# Binding an exposed sheet surface on a desulfoferrodoxin domain protein

An exposed protein surface that mixes aromatic, aliphatic and charged side chains poses an awkward problem: a partner must shield the nonpolar groups from water without stranding the polar ones. The target here, a desulfoferrodoxin ferrous iron-binding domain-containing protein, presents such a surface across its strands and the neighbouring loops and helix.

Target sequence: MDRNSSAGTDDKTTSRRTSLMSQERSLFCQVNKAKDPANMTDLEKKHTPVITVPAEIRAGETVEVTVEVGKLLAHPNEPGHFIEWIDLYANWVFLARLDLSAVTTQPVMKIPVTIPHGIDTLTIRAFERCNLHGVWEGTVDVKVVS

Starting minibinder, 68 residues: GRPLTWEERMLIKNLRNFYREYREQERFVRDHGLEGNPEAIHELDTKREIYERAREFVDEYFEENYGQ

The two are predicted to dock like this:
């Protein structure tokens, strides 16, 4: 039971785990996003989900929302390095989740959405997870008219 | 007063879901001894952040629309 029974971790293993946590802490300890959307790094370009929707939409009418990962700079799609899923929200109301298979699917979601009356402004928010680089966020603001 | 709007009902429902998911992952990590498992902890940290940000939005929404 005690600390001795947990000693299956030797000194090398313990040091390696500590170093790995330090190296990856920032990407896997938070939701990531571009620091400056006008000046993205390559890492940010590969991972920022890009949301395409008209800048103005009419309440009660159905529009297509497109979310693309790798649109700004292509992201790998390999068994050991790929986009695992995309989540989509409008004003923190869940819309859809797309679970992806490495290699055989592309990280692109297209979904019809109808915004009800009574909402004047809308932030559409997407999250996606890269299995190596953590969870990333992108947003777009939309004006809703009646 | 007046009944809650659709958006208000969904905000409350989704905030409860975010909280439940965060706490379920927290319990899962504890109950299975996964405090040293990177995947489980990454999931927990992400769920916590999303809940906290959604909570902040909901708090601000009700302050702005109902003002205390």

All structures and binding outcomes described here are computed, and none is measured.

The binder meets the target with two helices. The first lies over target residues Tyr89 to Phe94 and reaches the loop bearing Pro116 and Ile119. The second runs from the target's Phe28, past Val31 and Val135, to Trp92. Each mutant is built from the incumbent, the best design so far, and compared with it. Substitutions are always in the binder.

## Aspartate 45 to asparagine

With aspartate 45 changed to asparagine, the binder is expected to bind more tightly. Asp45, on the second helix, rests against the target's Cys29, whereas Asn45 only grazes Phe28 and Cys29. Packing does not explain the gain, but a neutral amide may cost less than a carboxylate to withdraw partly from water. This mutant becomes the incumbent.

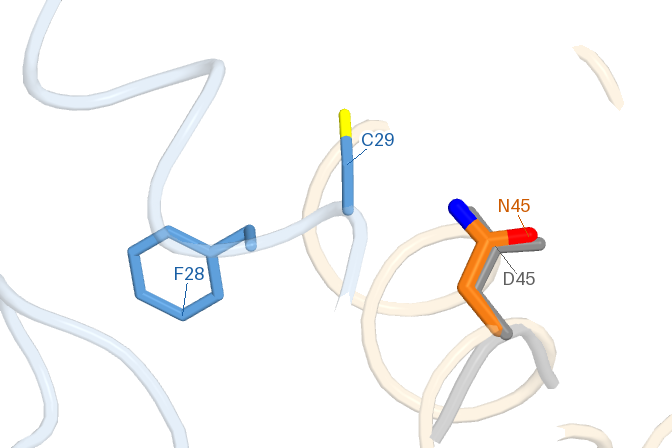
Aspartate 45 to asparagine, with the old side chain in gray, the new one in orange, and target residues Phe28 and Cys29 in blue. Only one of the repeated predictions is pictured each time, with dashes for its possible hydrogen bonds; the text follows the consensus of the predictions, so the two can differ.

## Isoleucine 50 to valine and phenylalanine 57 to glycine

Grafting isoleucine 50 to valine and phenylalanine 57 to glycine onto the incumbent greatly loosens its predicted grip. In the incumbent, Ile50 touches the target's Phe127, and Phe57 covers its Asn91 and Trp92. The mutant cannot be placed reliably. Glycine both removes an aromatic ring and tends to destabilize helices, making it the likelier culprit, although the pair does not prove this.

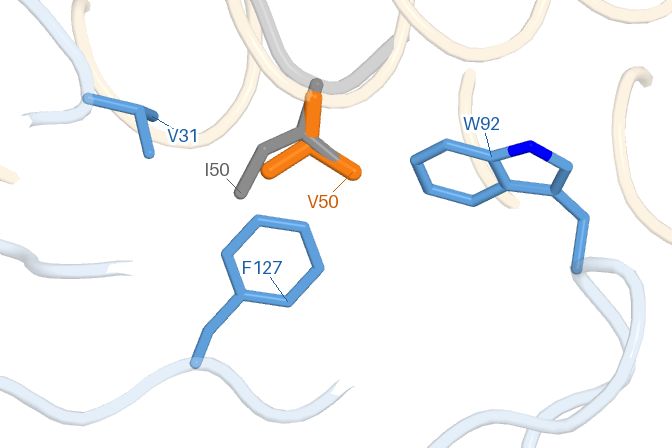
Isoleucine 50 to valine, beside target residues Val31, Trp92 and Phe127.

## Glutamate 49 to threonine and arginine 53 to tryptophan

Computed against the incumbent, glutamate 49 to threonine with arginine 53 to tryptophan is negative for binding. Glu49 lies along the target's Gln30 and Val31 and hydrogen-bonds to the Val31 backbone. Arg53 leans on the target's Trp92 and forms a salt bridge with Glu137, despite the nearby positive charges of Lys33 and Arg125. The mutant's geometry is uncertain, but threonine has less reach than glutamate, and tryptophan cannot form that salt bridge.

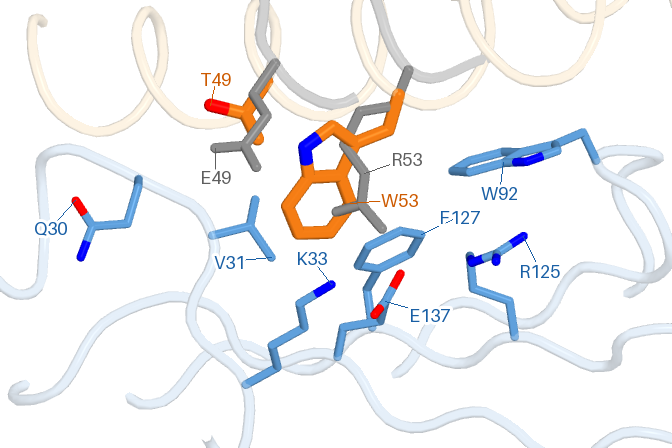
Glutamate 49 to threonine and arginine 53 to tryptophan, with target residues including Val31, Trp92 and Glu137.

## Glutamate 7 to tryptophan and proline 38 to leucine

Were the binder to take on glutamate 7 to tryptophan and proline 38 to leucine, the predicted result would be a large improvement in binding. On the first helix, Glu7 hydrogen-bonds to the target's Asn91 and touches Ile119. Trp7 gives up that bond and spreads over the target's Ala90, Val93, Pro116 and Ile119, a nonpolar patch well suited to an indole ring. Nearby, binder Leu11 gains contact with Val93, while binder Trp6 leaves Pro116.

On the second helix, Leu38 reaches the target's Arg25, where proline makes no steady contact. Either substitution may contribute, and both pass into the new incumbent.

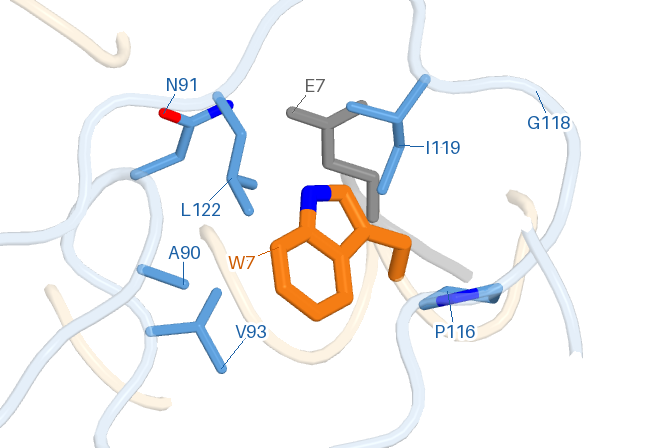
Glutamate 7 to tryptophan, among target residues including Ala90, Asn91, Val93, Pro116 and Ile119.

## Threonine 46 to methionine and arginine 53 to histidine

If threonine 46 to methionine and arginine 53 to histidine are applied, modelled binding goes down sharply. Met46 keeps threonine's contact with the target's Val135. The shorter His53, however, loses the salt bridge to the target's Glu137 and scarcely reaches Trp92, and binder Ile50 parts from Phe127. These losses seem to outweigh any relief of charge repulsion, though methionine's bulk may share the blame.

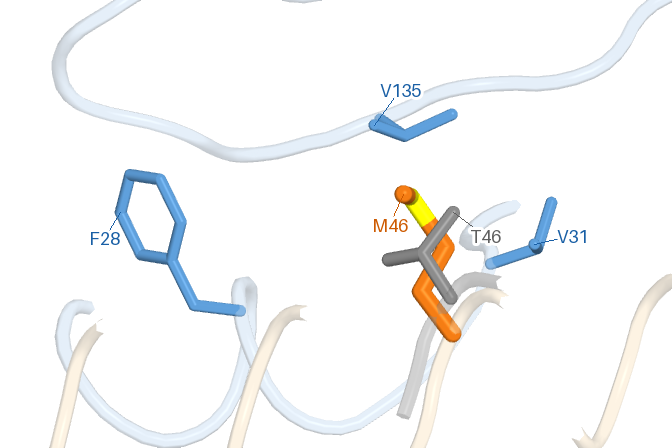
Threonine 46 to methionine, near target residues Phe28, Val31 and Val135.

## Leucine 38 to aspartate and histidine 42 to aspartate

With leucine 38 and histidine 42 both changed to aspartate, the binder is expected to bind less tightly. Asp38 stays against the target's Arg25 and adds a salt bridge to it, while Asp42 keeps histidine's contact with Phe28 but loses Arg25. An exposed ion pair often earns little, perhaps too little to pay for a carboxylate beside an aromatic ring.

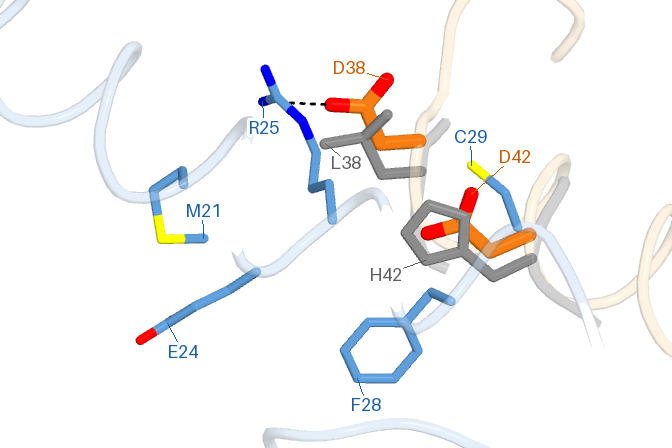
Leucine 38 and histidine 42 to aspartate, with target residues including Arg25 and Phe28.

## Tryptophan 7 to glutamate and threonine 46 to valine

Introducing tryptophan 7 to glutamate and threonine 46 to valine greatly weakens the incumbent's predicted grip. Glu7 retains only Ile119 from the target's nonpolar patch. Val46 keeps the target's Val135 and adds Gln30, while a salt bridge between binder Glu43 and target Arg129 disappears. Uncovering the patch is a plausible cause, but the pair leaves valine's own effect unresolved.

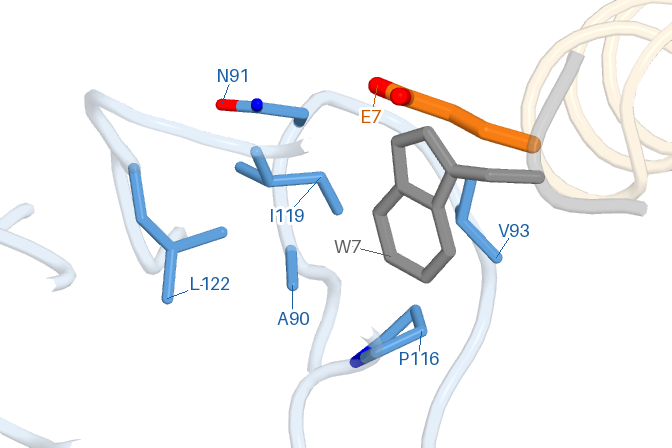
Tryptophan 7 to glutamate, facing target residues including Ala90, Val93, Pro116 and Ile119.

## Arginine 53 to histidine and alanine 54 to tyrosine

The computed effect of arginine 53 to histidine with alanine 54 to tyrosine is strongly negative for binding. Both original residues sit against the target's Trp92, and no dependable arrangement emerges for the mutant. Tyrosine may crowd a space that fits a methyl group, while histidine probably forfeits the pairing with the target's Glu137.

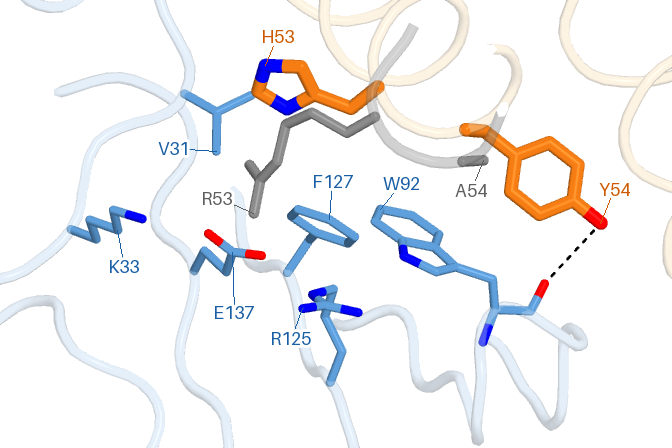
Arginine 53 to histidine and alanine 54 to tyrosine, with target residues including Trp92, Arg125 and Glu137.

## Tryptophan 7 to leucine

Were the binder to change tryptophan 7 to leucine, the result would be a predicted loss of binding. Leu7 touches the target's Ile119 but no longer covers Ala90, Val93 or Pro116. This single substitution suggests that nonpolar character is insufficient here without the breadth of the ring.

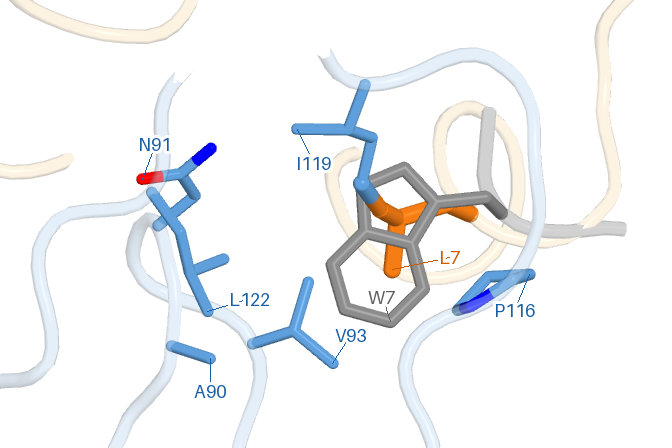
Tryptophan 7 to leucine, beside target residues including Ala90, Val93, Pro116 and Ile119.

## Methionine 10 to glutamine

If methionine 10 is changed to glutamine, predicted binding stays about flat. Both side chains reach from the first helix to the target's Val93. The contact is probably exposed enough for an amide to remain hydrated. The incumbent keeps Met10.

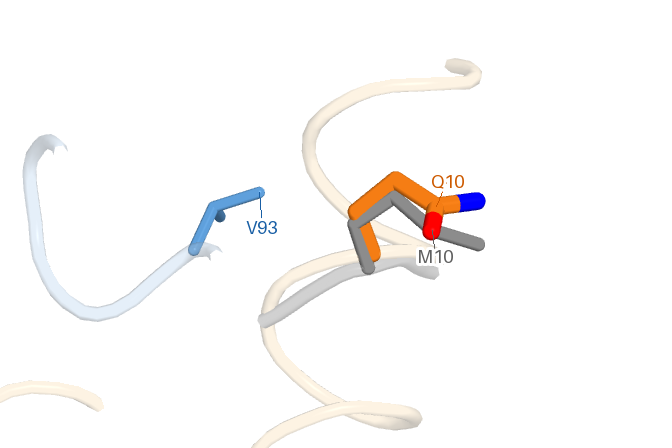
Methionine 10 to glutamine, next to target residue Val93.

## Asparagine 14 to phenylalanine and alanine 54 to valine

With asparagine 14 to phenylalanine and alanine 54 to valine, the binder is expected to bind far less tightly. Phe14 touches the target's Val93 and Phe94 but cannot reproduce asparagine's hydrogen bond to the Phe94 backbone. Val54 still meets the target's Trp92, yet binder Phe18 loses that residue and binder Leu11 loses Val93. The added bulk may prop the surfaces apart.

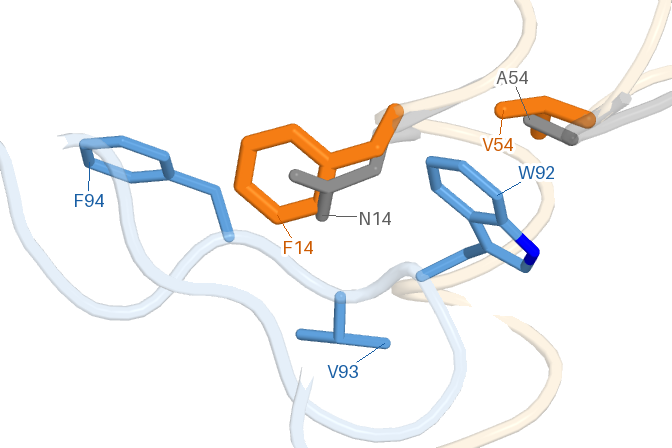
Asparagine 14 to phenylalanine and alanine 54 to valine, with target residues Trp92, Val93 and Phe94.

## Tryptophan 7 to valine and phenylalanine 18 to methionine

Grafting tryptophan 7 to valine and phenylalanine 18 to methionine onto the incumbent loosens its modelled grip. Val7 reaches only the target's Pro116, and Met18 keeps Tyr89 but loses Trp92. Binder Leu11 picks up Trp92, but binder Asn14 slips off Val93 and binder Glu39 approaches the like charge of target Glu84. The smaller side chains apparently cannot replace the coverage of the rings.

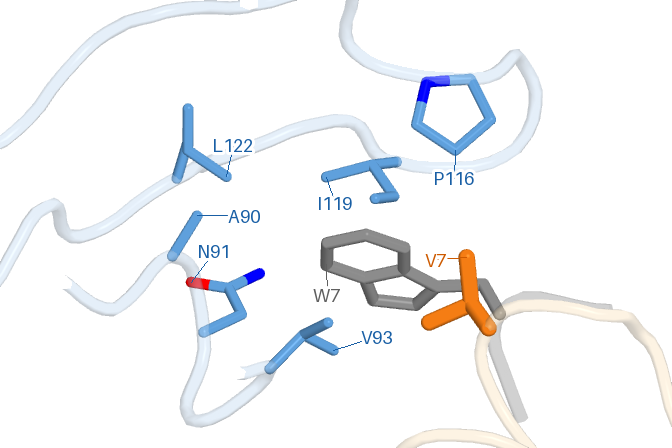
Tryptophan 7 to valine, near target residues including Val93, Pro116 and Ile119.

## Asparagine 14 to isoleucine and glutamate 49 to leucine

Computed against the incumbent, asparagine 14 to isoleucine with glutamate 49 to leucine is strongly negative for binding. The original side chains hydrogen-bond to the target backbone, at Phe94 and Val31 respectively. The mutant's position is uncertain, but neither hydrocarbon replacement can make such a bond, and covering a backbone polar group without a partner is generally costly.

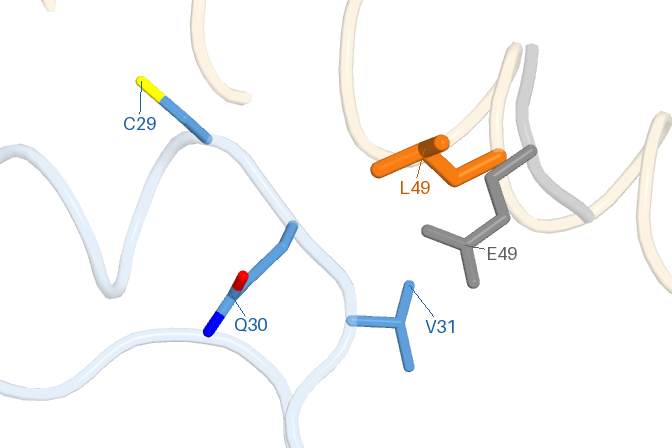
Glutamate 49 to leucine, alongside target residues Cys29, Gln30 and Val31.

## Isoleucine 50 to valine

Were the binder to take on isoleucine 50 to valine alone, predicted binding would be essentially unchanged. Val50 loses the target's Val31 but keeps Phe127. This tolerance, though seen in a later incumbent, points toward Gly57 as the cause of the earlier paired loss. Ile50 stays.

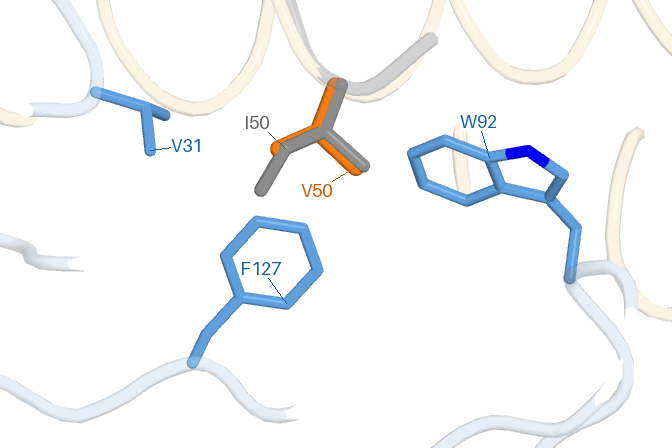
Isoleucine 50 to valine, with target residues Val31, Trp92 and Phe127.

## Histidine 42 to methionine and glutamate 49 to serine

If histidine 42 to methionine and glutamate 49 to serine are applied, computed binding stays roughly level. Met42 keeps the target's Phe28 and trades Arg25 for Arg129 and Val135. Ser49 only brushes the target's Val31 and lacks the backbone hydrogen bond. Either that bond is worth little or methionine compensates for it. Neither substitution is retained.

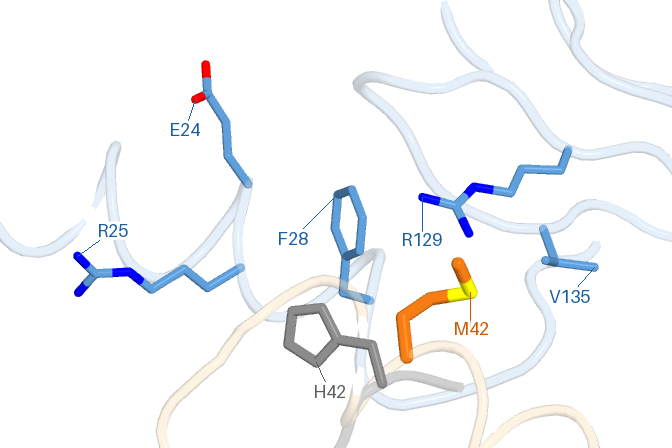
Histidine 42 to methionine, among target residues including Arg25, Phe28, Arg129 and Val135.

## Histidine 42 to leucine and threonine 46 to valine

With histidine 42 to leucine and threonine 46 to valine, the binder is expected to bind more tightly. Leu42 keeps the target's Phe28 and exchanges Arg25 for Arg129. Val46 meets the target's Val31 as well as Val135. Valine resembles threonine in shape but has a methyl in place of the hydroxyl, which plausibly suits these nonpolar neighbours. The mutant becomes the incumbent.

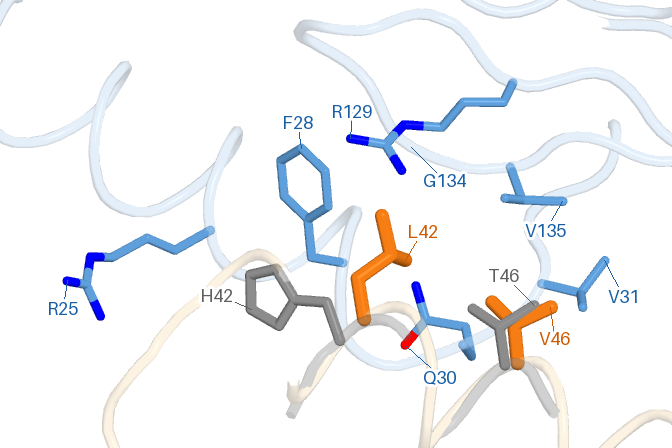
Histidine 42 to leucine and threonine 46 to valine, with target residues including Phe28, Val31, Arg129 and Val135.

## Tryptophan 7 to glutamate

Changing tryptophan 7 to glutamate in the new incumbent greatly loosens its predicted grip. Glu7 again touches only the target's Ile119, and the return of binder Trp6 to Pro116 does not make up the difference. With no accompanying substitution, this mutant isolates the large contribution of Trp7.

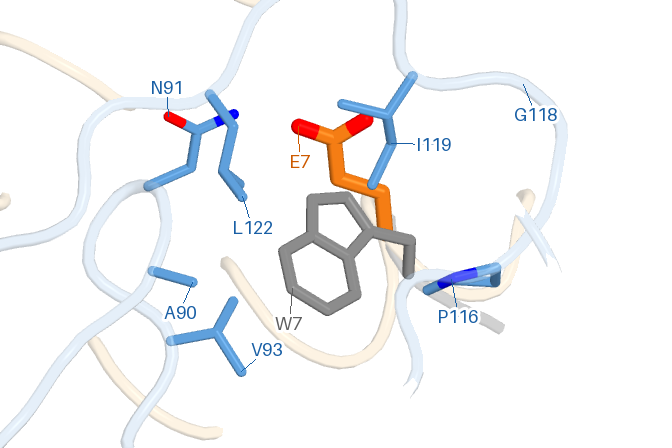
Tryptophan 7 to glutamate, with target residues including Ala90, Val93, Pro116 and Ile119.

## Leucine 42 to histidine

The computed effect of returning leucine 42 to histidine is about flat for binding. His42 keeps the target's Phe28 and touches Arg25 and Cys29 instead of Arg129. Because Val46 remains, it probably supplies most of the gain from their joint introduction. The incumbent keeps Leu42.

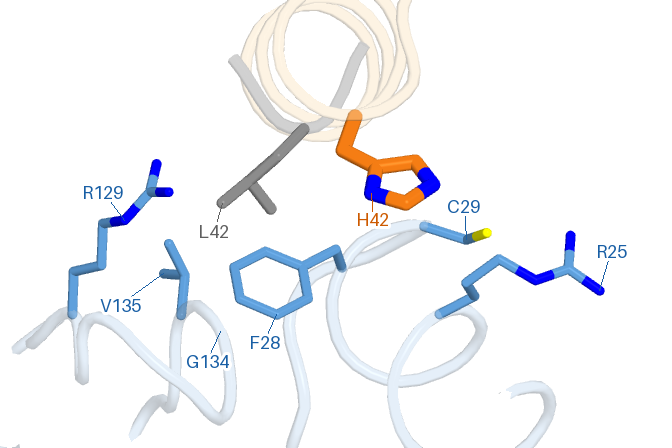
Leucine 42 to histidine, near target residues including Arg25, Phe28, Cys29 and Arg129.

## Methionine 10 to tryptophan and phenylalanine 18 to leucine

Were the binder to adopt methionine 10 to tryptophan and phenylalanine 18 to leucine, no appreciable change in binding would be expected. Trp10, like methionine, touches only the target's Val93, and Leu18 keeps Tyr89 but loses Trp92. Binder Trp7 leaves Ala90, while binder Trp6 gains Pro116 and binder Leu42 gains Val135. These shifts may offset one another, and the incumbent stands.

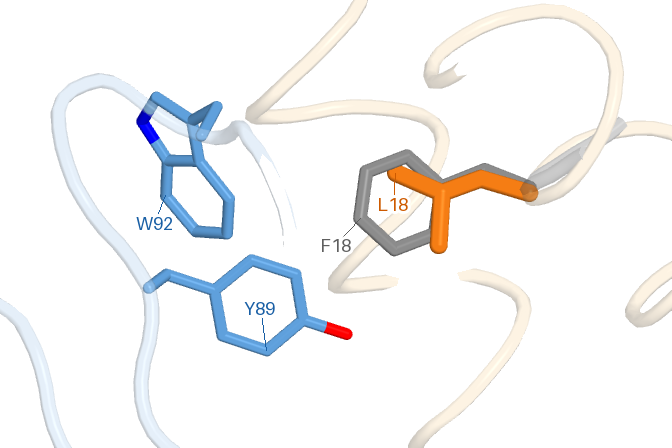
Phenylalanine 18 to leucine, beside target residues Tyr89 and Trp92.

## The resulting design and what the site asks of a binder

The best design overall carries glutamate 7 to tryptophan, proline 38 to leucine, histidine 42 to leucine, aspartate 45 to asparagine and threonine 46 to valine. It is predicted to bind far better than the starting design, through a confidently modelled interface.

Final sequence: GRPLTWWERMLIKNLRNFYREYREQERFVRDHGLEGNLEAILELNVKREIYERAREFVDEYFEENYGQ

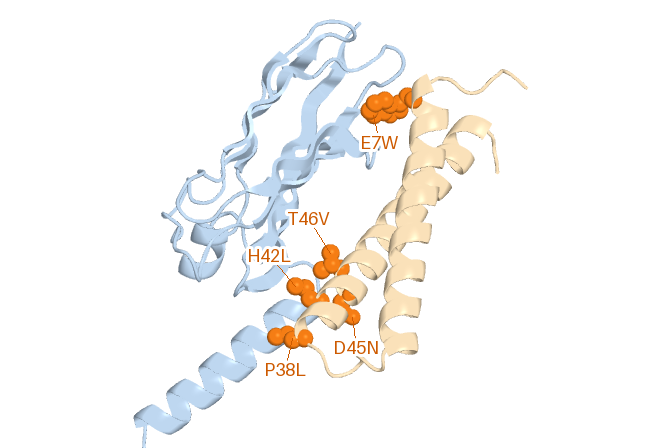
The final complex, with the target in pale blue, the binder in pale orange, and side chains that differ from the start as orange spheres.

The predictions most clearly favor a broad aromatic side chain at binder position 7, where tryptophan spans the target's Ala90, Val93, Pro116 and Ile119. They also favor valine at position 46, between the target's Val31 and Val135, and a neutral amide at position 45. Leucines at 38 and 42 lie against the target's Phe28, although histidine serves about as well at 42 and the contribution of Leu38 is never isolated. Position 10 tolerates glutamine, and position 50 tolerates valine.

Paired substitutions argue, less directly, for keeping binder Asn14 on the target's Phe94 backbone, Arg53 paired with its Glu137, and the small Ala54 and aromatic Phe57 against its Trp92. Binder Phe18 and Glu49 also make contacts, but each can be replaced without predicted loss in one combination. The predictions disfavor a smaller or charged residue at position 7 and, within the pairs examined, aspartates at 38 and 42, nonpolar residues at 14, loss of arginine at 53, added bulk at 54 and glycine at 57.